Engineer: What surface does this minibinder cover? The target is a DNA-binding protein from Clostridia, possibly a single domain of it.

Target: MKADKILPTEAAAIIGASPQFVRVGMQTGQLPIGAAVKMSSIWTYNISRDRLAEYVGRNIDGELQTLRKQRA

Starting binder, 84 residues: SNMTLKEIVKESIKVAKEILAAKTIKGFGKAVSKFEKYFEEAKEKPDFLEFPGFKGYSEDESKEDIKFDHFFSAIKKLLKEEEQ

The predicted pose of the binder on its target:
């Protein structure tokens, strides 16, 4: 699968919060859906599908598919 | 708003303290919402692009998201400097 990276915007839509809630939450460790890594001056967000599903307490595969189809 | 960028930065430092000290997810979310509001005000100021730490990008994300990350990082750095 090509570029199956979950984006902060996608996670935010699934959680029902802003993308900035996700970014800040991952940077501070208060939102346990993956890892935020700072390289030089740029933050990279590695969001775990399993951890995100666990956080919201439901299967998210259909929601992700829907979000990604609306972009295409 | 009537606030200068310098004043917005000062208030943003206070809110960053609230974010880092938050004990509940609800309190965390409220503090983040306040910080977002100051970022939105700050980015409208004519001297915003002169603010320290404004470099970088991600091809996976918009430049607006990069601006937010840089603003939050710069505010956290200023907060650390105040706590010395």
């Amino acid at each position: 699968m090509k570029a199956d990276k979950i984006l902060p915007t996608e996670a935010a839509a699934i959680i029902g919060a802003s993308p900035q809630f996700v970014r800040v939450g991952m940077q501070t460790g208060q939102l346990p859906i993956g890892a935020a890594v700072k390289m030089s001056s740029i933050w990279t967000y590695n969001i775990s599908r399993d951890r995100l599903a666990e956080y919201v307490g439901r299967n998210i595969d259909g929601e992700l598919q829907t979000l990604r189809k609306q972009r295409a | 708003s009537n606030m200068t960028l310098k004043e917005i930065v000062k208030e943003s430092i206070k809110v960053a303290k609230e974010i880092l000290a938050a004990k509940t997810i609800k309190g965390f979310g409220k503090a983040v919402s306040k910080f977002e509001k100051y970022f939105e005000e700050a980015k409208e100021k004519p001297d915003f692009l002169e603010f320290p730490g404004f470099k970088g990008y991600s091809e996976d994300e918009s430049k607006e998201d990069i601006k937010f990350d840089h603003f939050f990082s710069a505010i956290k750095k200023l907060l650390k400097e105040e706590e010395q």

Analyst: Mainly a helix bearing both nonpolar and polar side chains, plus a neighboring strand. The binder meets them chiefly with helices 2 and 4. All structures here are computed models, so the binding outcomes are predictions, not measurements.

Engineer: Could you check whether the binder changes E41L, K55E and Y57E give the target a stronger partner?

Analyst: Yes, a stronger one is predicted, and it becomes the working design. Position 41 has no steady target contact either way, 55 still grazes target S41, and 57 loses a faint contact with target I42. These contacts don't explain the gain.

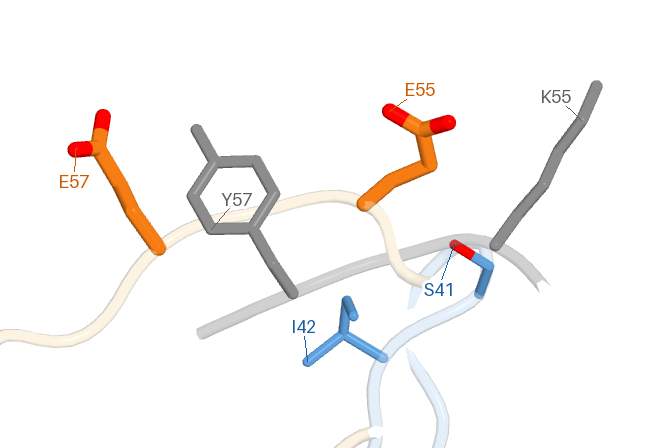
Y57E and K55E near target S41 and I42, with the old binder overlaid on the new pose, old side chains gray, new ones orange and target residues blue. Here and below, any dashes link polar atoms that lie close in one sampled model; the text follows the consensus of the predictions, so the two can differ.

Engineer: With H70Q, would you call the binder stronger or weaker?

Analyst: Neither; it is predicted to be comparable, so H70 stays. On helix 4, histidine rests against target S41 and hydrogen-bonds to its backbone, while glutamine only brushes target S41 and I42. Binder L20 also leaves target T28. Those contacts seem dispensable.

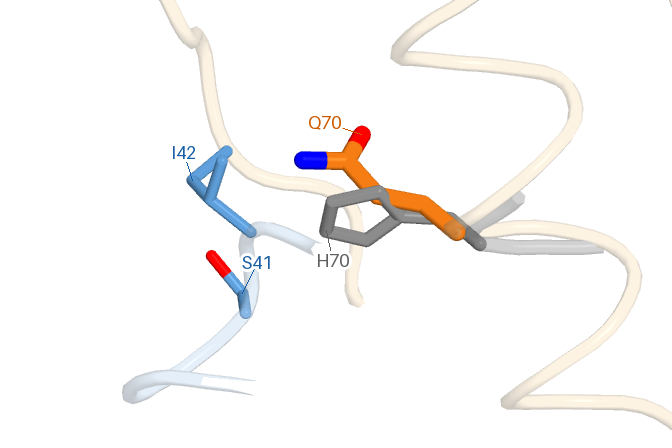
H70Q beside target S41 and I42.

Engineer: Is the design with E36L and D65H worse at binding?

Analyst: Yes, far worse in the prediction, and it is dropped. On helix 2, L36 still touches target Q20 but cannot keep glutamate's hydrogen bond to target S18. On helix 4, H65 stays against target R23 but loses the salt bridge to it and the hydrogen bond to target Q20. Binder D69 loses its bridge to that arginine too. Leaving the positive charge less well paired may be costly, though neither change is isolated.

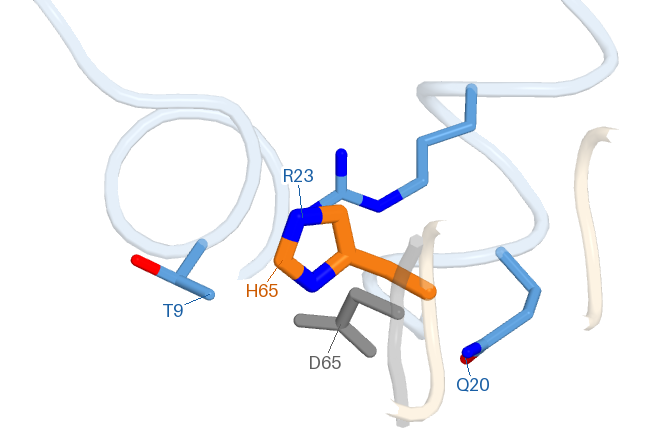
D65H with target T9, Q20 and R23.

Engineer: Does S73D sacrifice binding strength?

Analyst: No, predicted strength improves, and D73 is kept. Serine on helix 4 hydrogen-bonds to target W43. Aspartate retains that bond, packs against the tryptophan and adds a salt bridge to target K38. A short acid probably suits this spot because it can serve both the indole NH and the lysine.

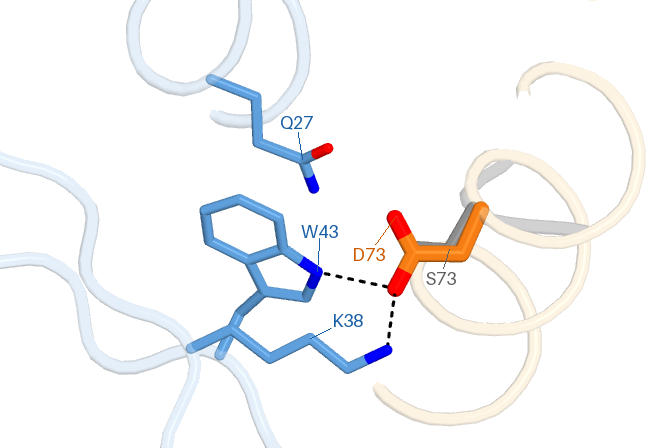
S73D with target Q27, K38 and W43.

Engineer: Do S1K, A74L and K76M give the target a stronger partner?

Analyst: No, a weaker one is expected, so none is kept. Positions 1 and 74 make no lasting contact before or after. Methionine loses the hydrogen bond from K76, on helix 4, to target Q27, and binder A22 loses its backbone hydrogen bond with target Q30. Those losses are plausible causes.

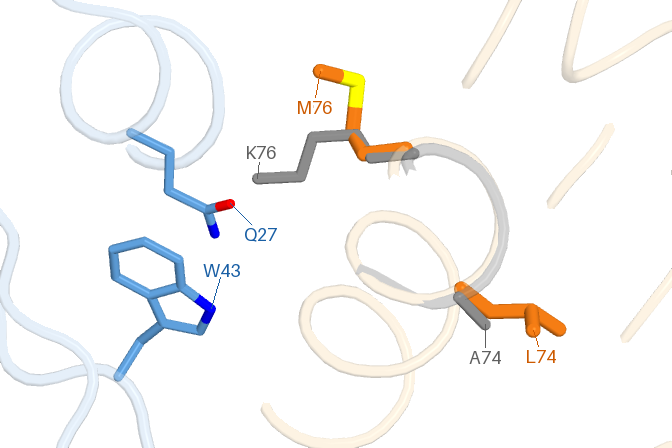
K76M and A74L near target Q27 and W43.

Engineer: If E55K and F68H are made, is the result stronger or weaker?

Analyst: Stronger, as modeled, and both carry forward. The restored loop lysine has no steady contact. On helix 4, F68 lies against target Q20 and V24; histidine leaves the valine but adds a hydrogen bond to the glutamine. A polar ring may suit that amide better. The gain comes even though binder I19 loses its contacts and D65 its salt bridge.

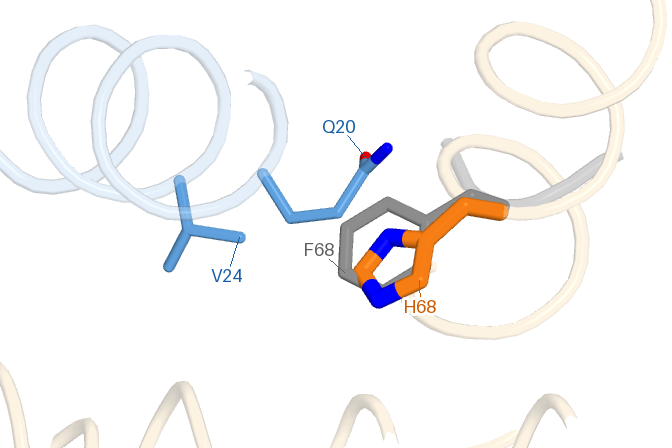
F68H with target Q20 and V24.

Engineer: Is a design with F28I, G29N and V32L worse than the working design?

Analyst: Yes, its computed binding is much worse, and it is set aside. All three sit on helix 2. F28 covers target F21, V24, G25 and Q30, whereas isoleucine reaches only F21 and Q30. Binder N29 and L32 both gain packing against target F21, but binder E36 and D73 lose hydrogen bonds. Removing the broad ring while enlarging its neighbors may disturb the fit.

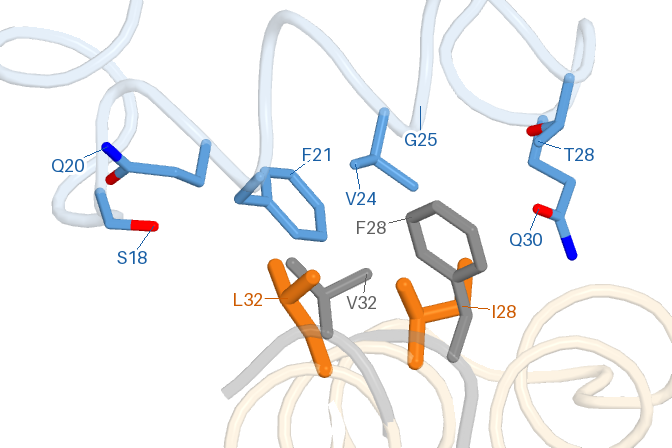
F28I and V32L with target residues including F21, V24, G25 and Q30.

Engineer: Does E57S cost any binding strength?

Analyst: No, predicted strength is preserved, and the working design keeps E57. Neither side chain at this loop position holds a contact with the target.

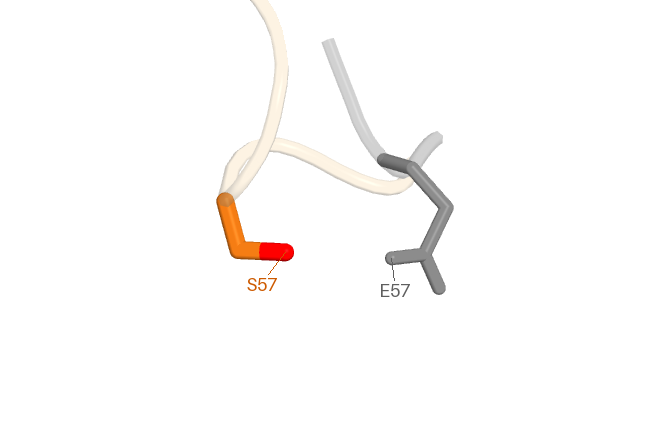
E57S, with the old binder overlaid on the new pose and no target residue close enough to draw.

Engineer: Could you check whether D65W and H68Y make a stronger partner?

Analyst: They make a far weaker one in the model, and both are discarded. W65 still leans on target R23, and Y68 on target Q20 and now V24, but both positions lose their hydrogen bonds to that glutamine. Aromatic bulk seems a poor substitute for this polar pairing.

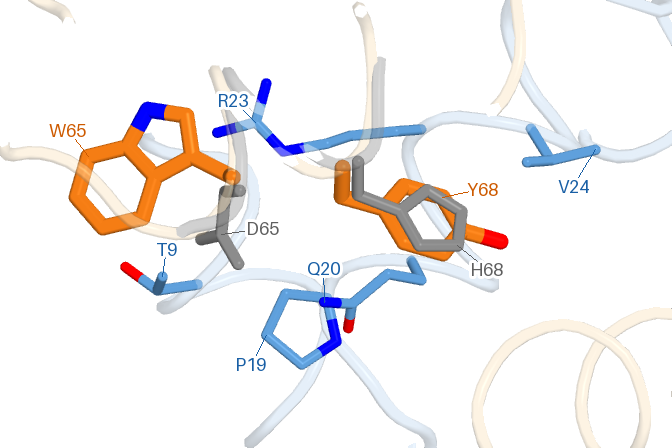
D65W and H68Y with target residues including Q20, R23 and V24.

Engineer: Would you call the binder stronger or weaker with S62D and H68F?

Analyst: Weaker, by prediction, so the working design stands. Position 62 on helix 4 has no steady contact either way. Phenylalanine regains target V24 but gives up the hydrogen bond to target Q20. Binder D65 recovers its salt bridge without rescuing the design. This again suggests a preference for H68.

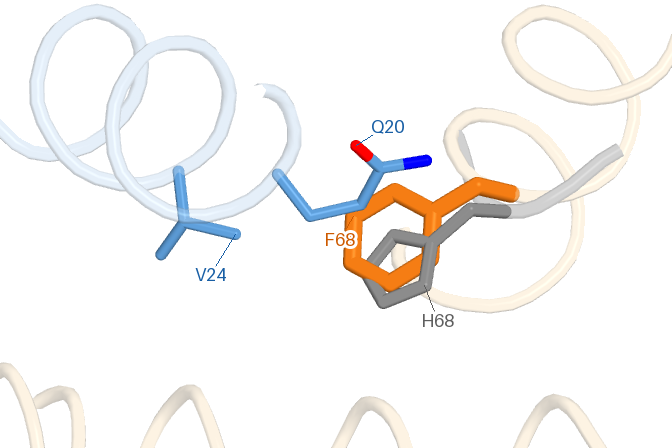
H68F with target Q20 and V24.

Engineer: Is binding worse with E36D and F72L?

Analyst: Yes, it is predicted to be far worse, and neither is kept. The shorter D36 loses the hydrogen bond to target S18 and hardly reaches target Q20. On helix 4, F72 presses on target V24, while leucine only skims target V24 and Q27. Either loss of reach could be responsible.

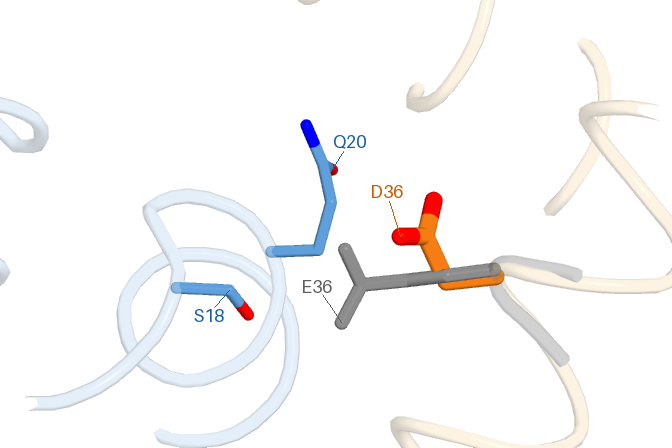
E36D with target S18 and Q20.

Engineer: Do E36S and P52I sacrifice strength?

Analyst: No, computed strength improves, and both join the working design. Serine also loses the bond to target S18 and most contact with target Q20, while position 52 on helix 3 stays out of steady contact. Elsewhere, binder D69 gains a hydrogen bond to target Q27, and F72 gains packing against target T28, which may help. The S18 bond thus looks optional, casting suspicion on F72L in the previous design.

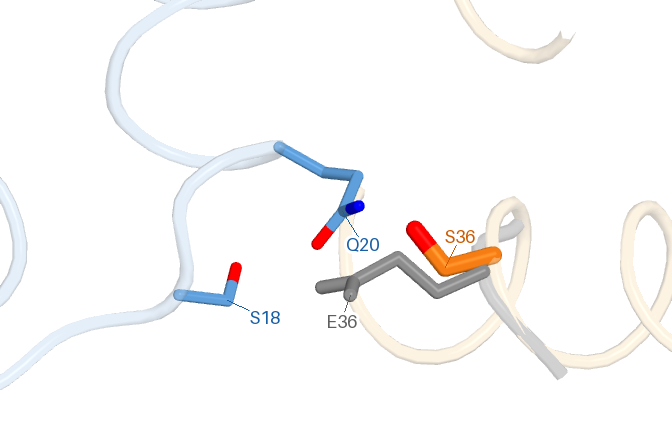
E36S with target S18 and Q20.

Engineer: Would T4S, S36E and H68F give the target a stronger partner?

Analyst: No, a weaker one is predicted, and it is not adopted. Loop position 4 has no steady contact. E36 recovers its bond to target S18 and F68 adds target V24, but the new contacts of binder D69 and F72 disappear. Those may be worth more than the ones restored.

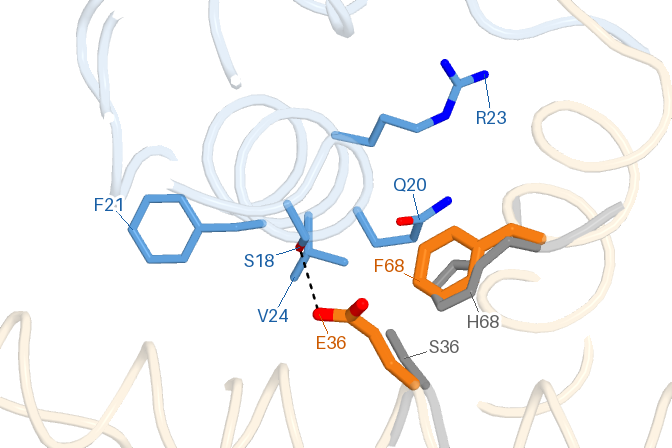
H68F and S36E with target residues including S18, Q20 and V24.

Engineer: With G29A, H68F and H70Q, is the binder stronger or weaker?

Analyst: Neither; modeled binding is comparable, and the working design is unchanged. A29 settles against target F21, F68 adds target V24, and Q70 trades packing on target S41 for a hydrogen bond to its backbone. Binder E61 and D65 gain salt bridges to target R23, while hydrogen bonds to target Q20 and Q27 go. Any cost of F68 can apparently be offset.

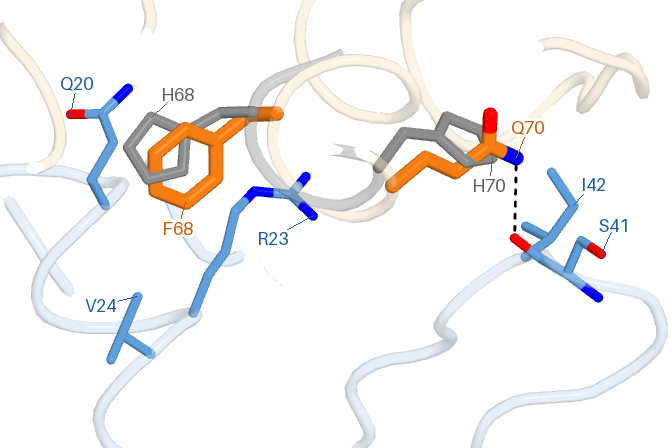
H68F and H70Q with target Q20, R23, V24, S41 and I42.

Engineer: Is the design with D65S and D73S worse at binding?

Analyst: Yes, far worse by prediction, so both aspartates stay. The variant cannot be placed on the target reliably, leaving its contacts unknown. In the working design, D65 engages target Q20 and R23, and D73 engages target K38 and W43. Removing both acids plausibly loosens helix 4 at two points.

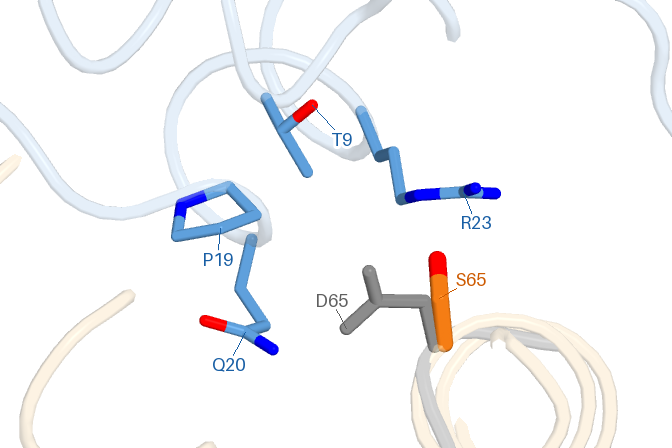
D65S overlaid on the earlier design's pose, with target T9, P19, Q20 and R23.

Engineer: Do A22S and D73K sacrifice binding strength?

Analyst: Yes, a large loss is predicted, and neither is kept. Loop residue S22 gains a backbone hydrogen bond with target Q30. K73 loses the salt bridge and the contacts with target W43, and puts a positive charge against target K38. Repulsion replacing attraction is the likely cause.

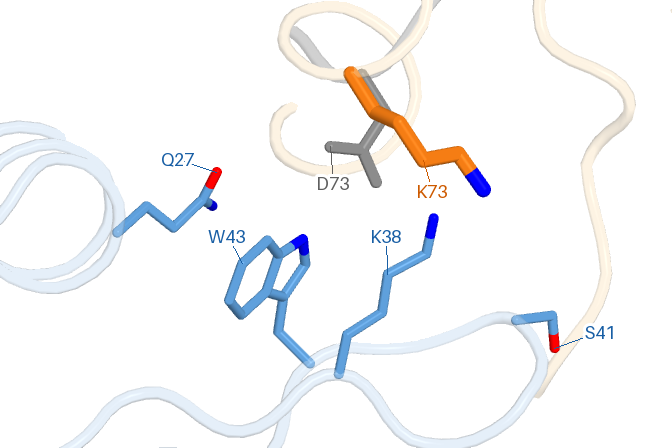
D73K with target Q27, K38, S41 and W43.

Engineer: Which design comes out best overall?

Analyst: The one carrying E36S, E41L, P52I, Y57E, F68H and S73D. It is predicted to bind far better than the start, with a confidently modeled interface.

Its sequence: SNMTLKEIVKESIKVAKEILAAKTIKGFGKAVSKFSKYFELAKEKPDFLEFIGFKGESEDESKEDIKHDHFFDAIKKLLKEEEQ

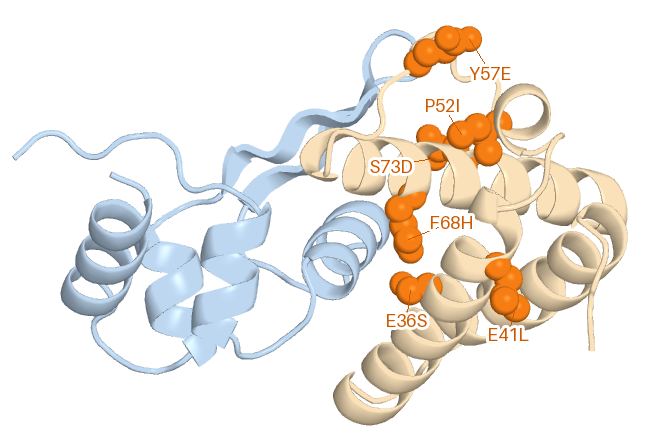
The final complex, with the target pale blue, the binder pale orange and side chains that differ from the start as orange spheres.

Engineer: What does this target want from a binder?

Analyst: The predictions favor acids along helix 4: D73 facing target K38 and W43, D69 facing target R23, Q27 and Y45, and D65 facing target Q20 and R23. D73 has the clearest support, from a single change; D69 is never varied.

They also favor broad nonpolar rings at binder F28 and F72, which join V32 around target V24. Polar partners appear useful nearby, with H68 generally preferred beside target Q20 and K76 bonding to target Q27. Binder position 36 can be a small serine, and 57 and 70 tolerate the polar swaps tried.

The predictions argue against a positive charge at 73, replacing the acid at 65, or shrinking the rings at 28 and 72, though each of those warnings rests on designs with several changes.